# Shaping a minibinder for a UspA domain-containing protein

Our target is a UspA domain-containing protein from Actinomycetes.

Target sequence: MTILIGYLPAPEGEAALRAGFAEAALRTCDAVVVNSQRRGASGTPTEIDKDDIDRIVALGEEAGVAVTVLQPDHEDDVPGTLNDLAAEHDAQLIVIGLRKRSAIGKFILGSQAQRILLEAEVPVLTAKA

Starting binder sequence: SADDAMDFWLALDPDGRVRFYLDADAAEDYLAMLREMERRLRNDPAQRRRVRRWIRALERRLA

Backbone model:
Amino acid sequence: MTILIGYLPAPEGEAALRAGFAEAALRTCDAVVVNSQRRGASGTPTEIDKDDIDRIVALGEEAGVAVTVLQPDHEDDVPGTLNDLAAEHDAQLIVIGLRKRSAIGKFILGSQAQRILLEAEVPVLTAKA
Amino acid sequence: SADDAMDFWLALDPDGRVRFYLDADAAEDYLAMLREMERRLRNDPAQRRRVRRWIRALERRLA
Repeated sequence: MTILIGYLPAPEGEAALRAGFAEAALRTCDAVVVNSQRRGASGTPTEIDKDDIDRIVALGEEAGVAVTVLQPDHEDDVPGTLNDLAAEHDAQLIVIGLRKRSAIGKFILGSQAQRILLEAEVPVLTAKA
Repeated sequence: SADDAMDFWLALDPDGRVRFYLDADAAEDYLAMLREMERRLRNDPAQRRRVRRWIRALERRLA
């Protein structure tokens, strides 16, 4: 049994890591961190760099959680990829982060986050950035 | 803040259940998000019904 964490190099990705590792520690299970960045975004890296991978693994270790970092080629279907990986890794929970607009406190719900929430085949934990 | 992130999360279940670890003010913000999601799903009745179940579950917790 594992917990699947959808990671982005942004505040919502960091929120997902913190919440996901805390939950994995409570459940005494491993975490699978998945690069959820969309391929080919202009000016945005498509891979988690080595220093970030090392940092993510170290954060899991500090929480007592064994971490695997995956960088799949999800093309334009991040929600489908998360479902496939959840089935493959026997994940019982997907964790993602959400941001609010600072001025009005409403969540910013992008199309990818909406699709993850609606298409997930396991429960989704949302963490506030 | 980062401190609030540890005390504040919402698990959404694909069968329409909602699990909470957040206060009522945060729940109102999630409810607003779910209502906007429902509005976006005008042309997908099955998914719209799922979101309505989440909305009702959250409203019952806040009542």

Every structure here is computed, and every effect on binding is judged from those predictions rather than measured.

## The binder's first strand and first helix

We begin with three swaps in the binder: A to V at position 11, D to E at position 29, and Q to R at position 47. A11, on the first strand, touches target L125. D29, on the first helix, lies against target F107 and forms a salt bridge with K100. Q47, on the second helix, rests on target L118.

The predicted gain is large, and this becomes our baseline. Those contacts persist, while E29 adds a salt bridge to target K128 and R47 to target E119. Elsewhere, binder D7 pairs with target R18. Better charge matching probably helps, though we cannot credit any single swap.

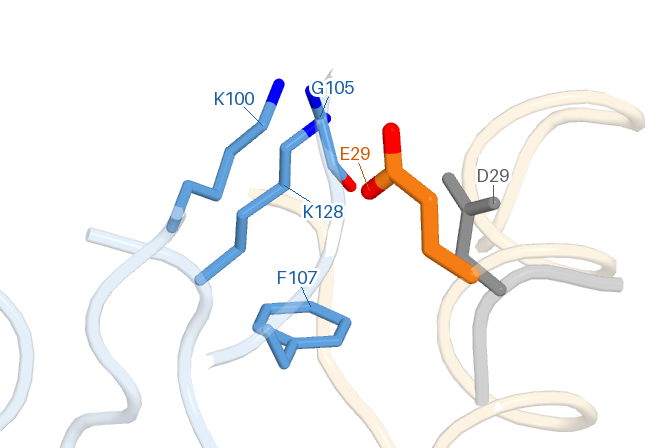
D to E at position 29, with the old side chain gray, the new one orange, and target K100, G105, F107 and K128 blue. In every panel, a dashed line is a polar contact in that particular model; the discussion ignores those that don't recur across predictions.

Next door on the helix, consider Y to K at position 30. The tyrosine touches target F107 and T126, and hydrogen-bonds to T126's side chain and backbone. This variant ranks far lower, with no reliable placement on the target. A flexible, charged lysine is presumably a poor substitute for a ring that both packs and positions a hydroxyl.

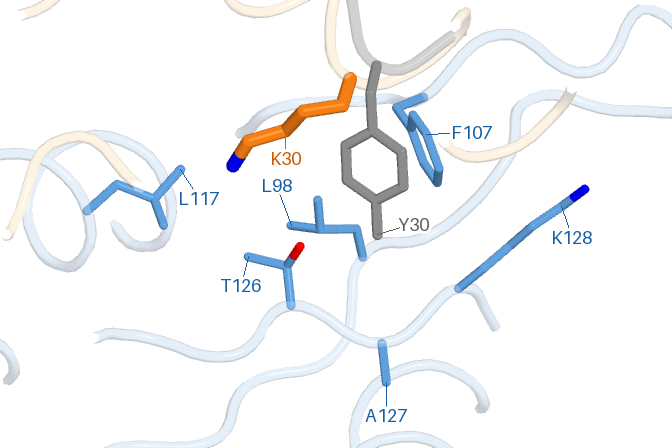
Y to K at position 30, overlaid on the baseline pose near target L98, F107 and T126.

Now take Y to F at position 30 with R to Y at position 40. Y30 has the contacts we just saw; R40, farther along the helix, hydrogen-bonds to target Q114 and the backbone of L109. We get a large predicted loss. F30 meets target L98 and T126 but has no hydroxyl to offer, Y40 finds no lasting partner, and the binder shifts. Missing hydrogen bonds at either site could be responsible.

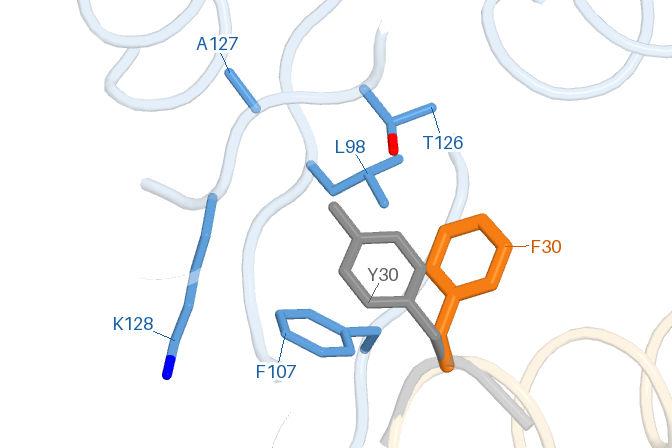
Y to F at position 30, beside target L98, F107 and T126.

The next trial pairs L to F at position 10 with R to L at position 40. L10 hydrogen-bonds to target T126 through its backbone, and R40 holds target L109 and Q114. The pair is predicted to diminish binding sharply. F10 keeps the bond between backbones, but L40 makes no stable contact, and the salt bridges to target R18 made by binder D7 and to target K128 made by binder E29 disappear. Losing R40 is again a suspect.

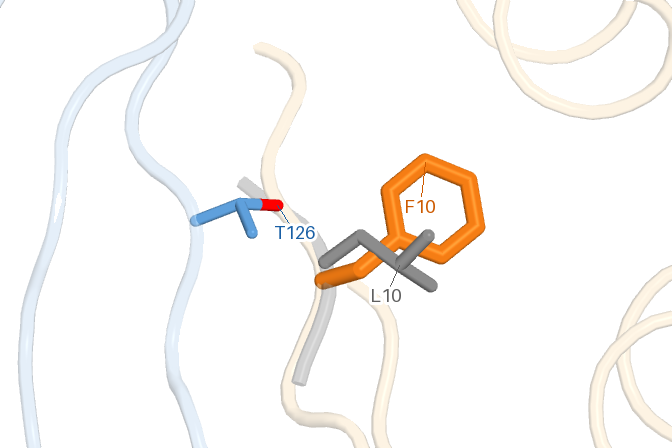
L to F at position 10, next to target T126.

What about E to L at position 29? The glutamate rests on target K100 and F107 and forms salt bridges with K100 and K128. Leucine ranks higher, and we carry it into the baseline. The salt bridges go, but L29 nestles against target K100, G105, K106, F107 and K128. Remember that lysine has a long hydrocarbon stem: a patch that looks positively charged may reward nonpolar packing more than an opposite charge.

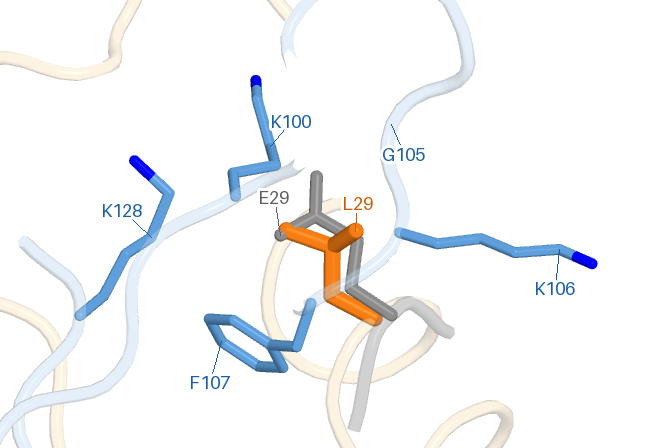
E to L at position 29, among target K100, G105, K106, F107 and K128.

## The target helix around Q114 and L118

Here we try R to M at position 40 and R to V at position 47. R40 bonds to target L109 and Q114, while R47 leans on target L118 and pairs with E119. The result is a large predicted loss. M40 only grazes Q114, and V47 keeps L118 without the salt bridge. Nonpolar side chains cannot supply these polar links, which likely explains the drop.

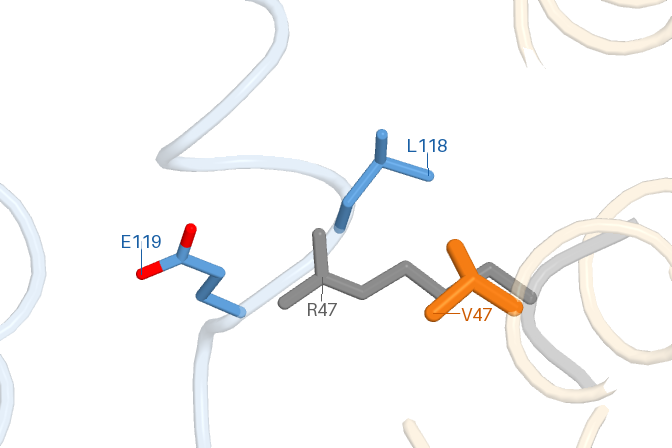
R to V at position 47, with target L118 and E119.

On the binder's first helix, L to W at position 41 replaces a leucine that sits against target L118. This ranks far below the baseline. The tryptophan reaches target R115 and L118 and hydrogen-bonds to Q114, but binder R40 loses its own bond to Q114, and binder R47 ends up near the like-charged R115. The bulky ring seems to gain contacts at its neighbours' expense.

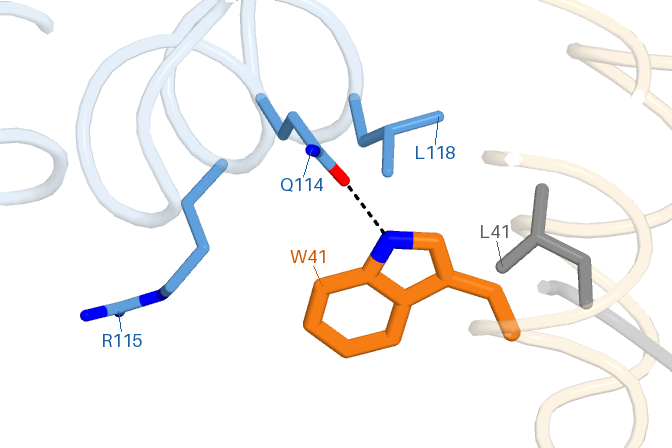
L to W at position 41, beside target Q114, R115 and L118.

## The paired strands and their surroundings

This trial combines L to Q at position 10, V to I at position 11, and R to E at position 47. In the baseline, these residues meet target T126, L125, and L118 with E119, respectively. The design ranks far lower and yields no trustworthy complex. A glutamate facing E119 could be repelled, but we have no new contacts to tell us which swap matters.

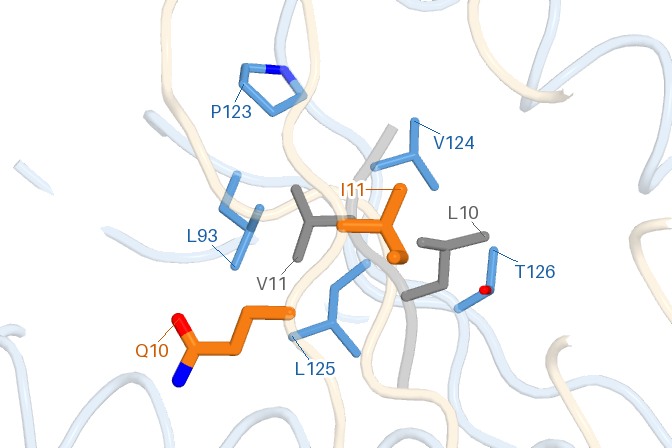
L to Q at position 10 and V to I at position 11, overlaid on the baseline pose near target L93, L125 and T126.

Now come V to M at position 11, D to L at position 13, and M to W at position 33. On the strand, V11 touches target L125 and D13 touches target P123; on the first helix, M33 fits against target L98, F107 and L109. The predicted loss is large, and the binder's placement is uncertain. Tryptophan might crowd a site suited to flexible methionine, although either strand swap could also contribute.

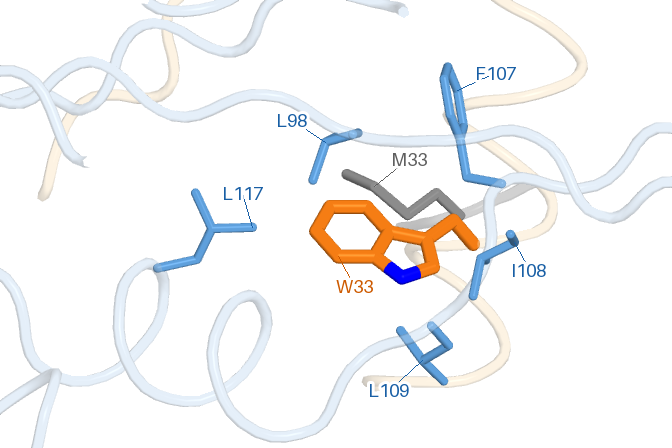
M to W at position 33, with target L98, F107 and L109.

Suppose we make F to Y at position 8 and Y to R at position 30. F8, in a loop, shares a backbone hydrogen bond with target K128, while Y30 engages target F107, T126 and K128. Binding is predicted to diminish greatly, and no dependable arrangement emerges. This echoes lysine at position 30, so I suspect the arginine, though this trial cannot separate the swaps.

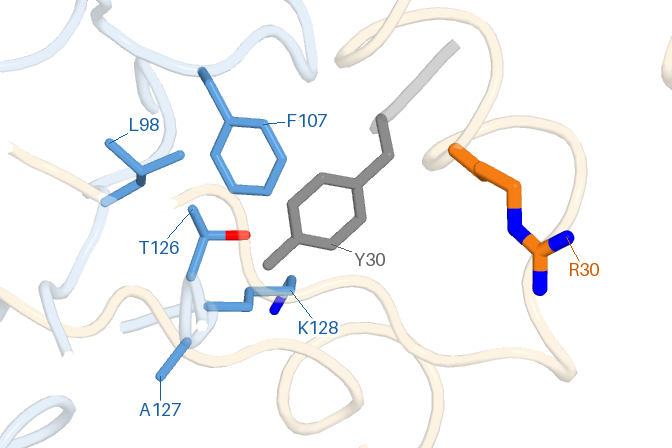
Y to R at position 30, overlaid on the baseline pose near target F107, T126 and K128.

Just beyond the binder's strand we have P to S at position 14. This loop proline lies against target E121, V122 and P123. That swap alone brings a large predicted loss. Serine holds no consistent contact, and even the distant backbone bond between binder F8 and target K128 is lost. Proline probably supplies both a packing surface and a stiffness that keeps the strand aligned.

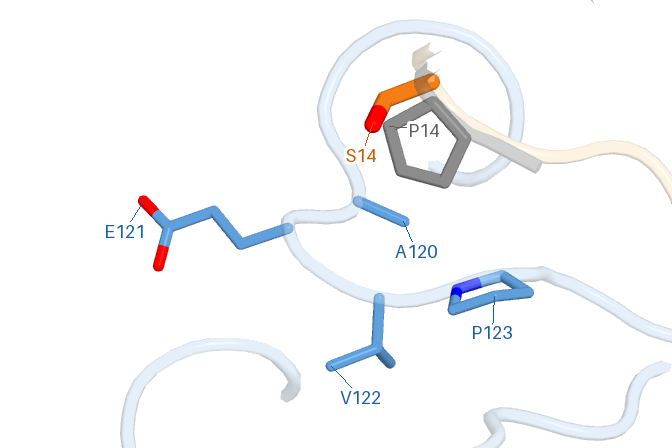
P to S at position 14, beside target E121, V122 and P123.

Back on the first helix, R to A at position 40 changes only the residue that bonds to target L109 and Q114. Alanine ranks far lower. It scarcely reaches Q114, and the hydrogen bonds are gone. With the position isolated, we can say that R40 itself matters in these predictions, most likely because it carries hydrogen-bond donors on a long reach.

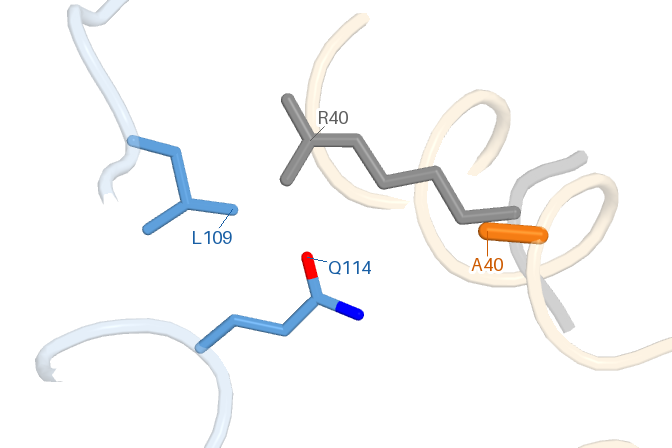
R to A at position 40, with target L109 and Q114.

Our next trial makes V to P at position 11, D to G at position 13, and Y to G at position 30. V11 and D13 cover target L125 and P123, and Y30 meets target F107, T126 and K128. We see a large predicted loss, with no convincing bound position. Proline can disrupt a strand, and glycine removes packing while loosening the backbone, so any of these swaps could be at fault.

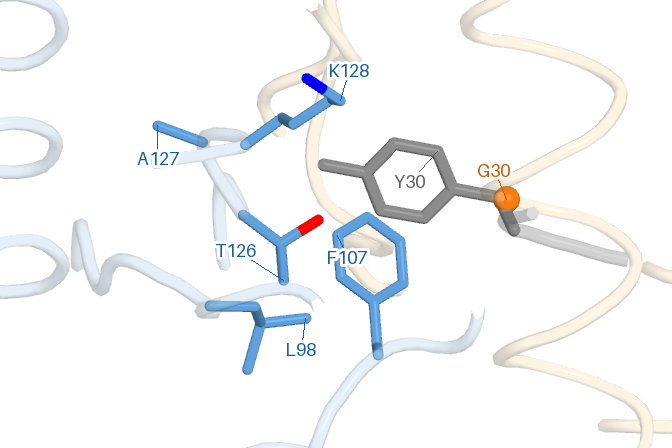
Y to G at position 30, overlaid on the baseline pose near target F107, T126 and K128.

Consider W to L at position 9, V to L at position 11, and L to F at position 29. W9 and V11 both touch target L125, while L29 occupies the patch around target K100 and F107. The combination ranks far lower. Neither new leucine keeps a steady hold, F29 now reaches target L98 and R99, and the binder moves, separating its Y30 from target F107. All these side chains are hydrophobic, so shape appears to matter too.

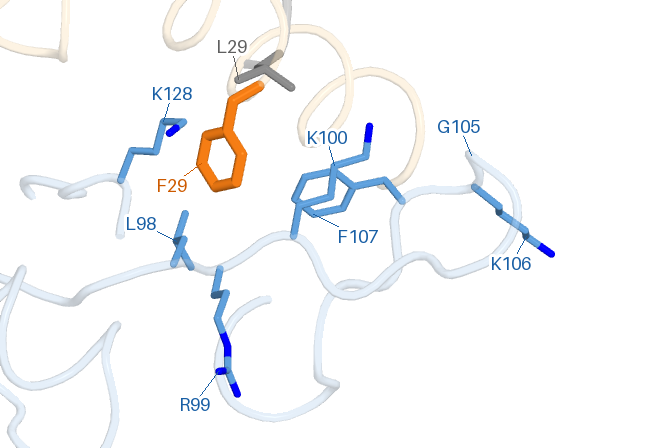
L to F at position 29, among target L98, R99, K100, F107 and K128.

Then we have D to E at position 7 with V to I at position 11. D7, in the loop before the strand, forms a salt bridge with target R18, and V11 rests on target L125. These swaps are predicted to boost binding, and both join the baseline.

E7 keeps the bridge and also packs against target A15 and R18, while I11 spans target L93 and L125. Each adds a carbon while keeping its chemical character, so extra reach may explain the gain, though we cannot divide the credit. Notice that I11 appeared earlier in a variant that ranked far lower: a combination's result need not apply to each member.

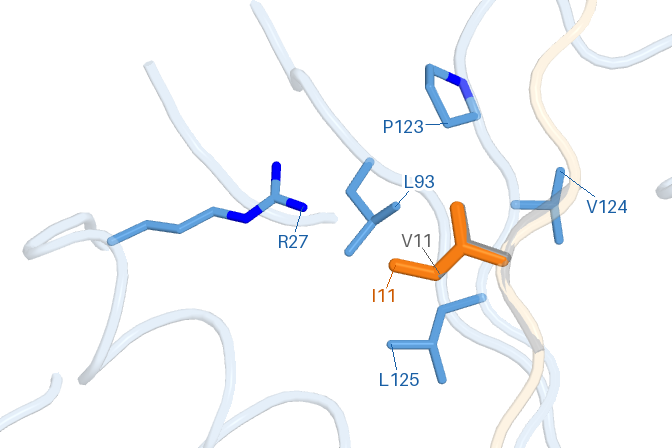
V to I at position 11, with target R27, L93 and L125.

## Around target L117, L118 and the adjoining loop

Take P to Y at position 14, R to L at position 40, and R to V at position 50. P14 lies along target E121 to P123, R40 bonds to target L109 and Q114, and R50, on the second helix, hydrogen-bonds to the backbone of target L118. The predicted loss is large, with no well-defined complex to inspect. Replacing either P14 or R40 alone was already costly, so we learn little about R50.

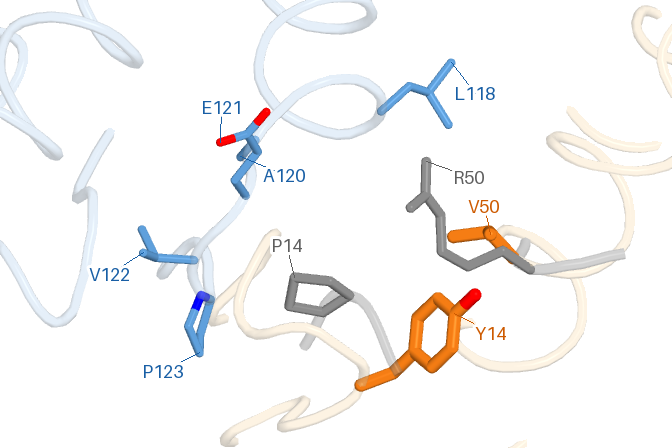
P to Y at position 14 and R to V at position 50, overlaid on the baseline pose near target L118, E121, V122 and P123.

Now try L to F at position 12, M to F at position 37, and R to L at position 50. L12, on the strand, touches target L117 and pairs with the backbone of V124. M37, on the first helix, contacts target L109, Q114, L117 and L118, and R50 bonds to L118's backbone.

This variant ranks far lower. F12 adds contact with target T126, but F37 loses L117, L50 only brushes L118, and binder E7 lets go of target A15 and R18. Rigid rings may fit less well here, or the lost R50 bond may be the greater cost.

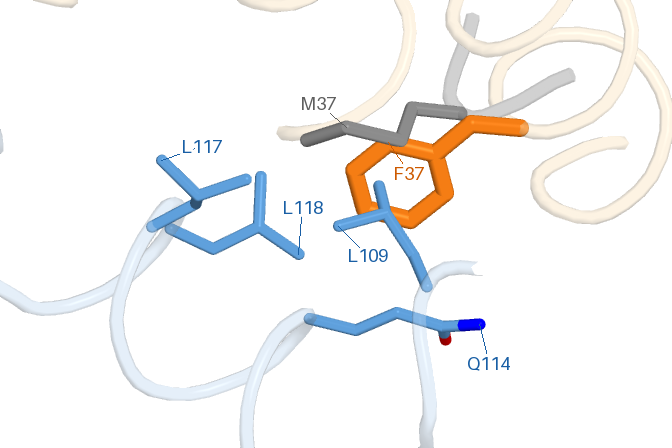
M to F at position 37, with target L109, Q114, L117 and L118.

## The whole interface

Our best design ranks far higher than the start. It carries D to E at position 7, A to I at position 11, D to L at position 29, and Q to R at position 47.

Final binder sequence: SADDAMEFWLILDPDGRVRFYLDADAAELYLAMLREMERRLRNDPARRRRVRRWIRALERRLA

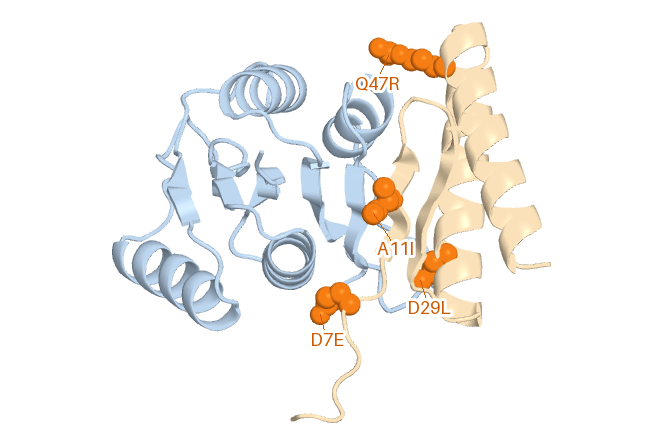
The final complex, with the target pale blue, the binder pale orange, and side chains that differ from the start as orange spheres.

So what does this target want? The predictions favor a binder whose backbone at positions 8, 10 and 12 pairs with target K128, T126 and V124. Alongside, they favor a beta-branched hydrophobic residue at 11, joining W9 over target L125, and a proline at 14.

On the binder's first helix, they favor leucine over an acid at 29, tyrosine's ring and hydroxyl at 30, and arginine's long, hydrogen-bonding side chain at 40. Methionines at 33 and 37 and a leucine at 41 cover the target's nonpolar surface. The best design also matches charges, binder E7 to target R18 and binder R47 to target E119, and keeps R50 against the backbone of target L118.

The predictions argue most directly against lysine at 30, serine at 14, alanine at 40 and tryptophan at 41. More tentatively, since these came in combinations, they discourage aromatic rings at 29, 33 and 37, an acid at 47, and proline or glycine within the binder's first strand.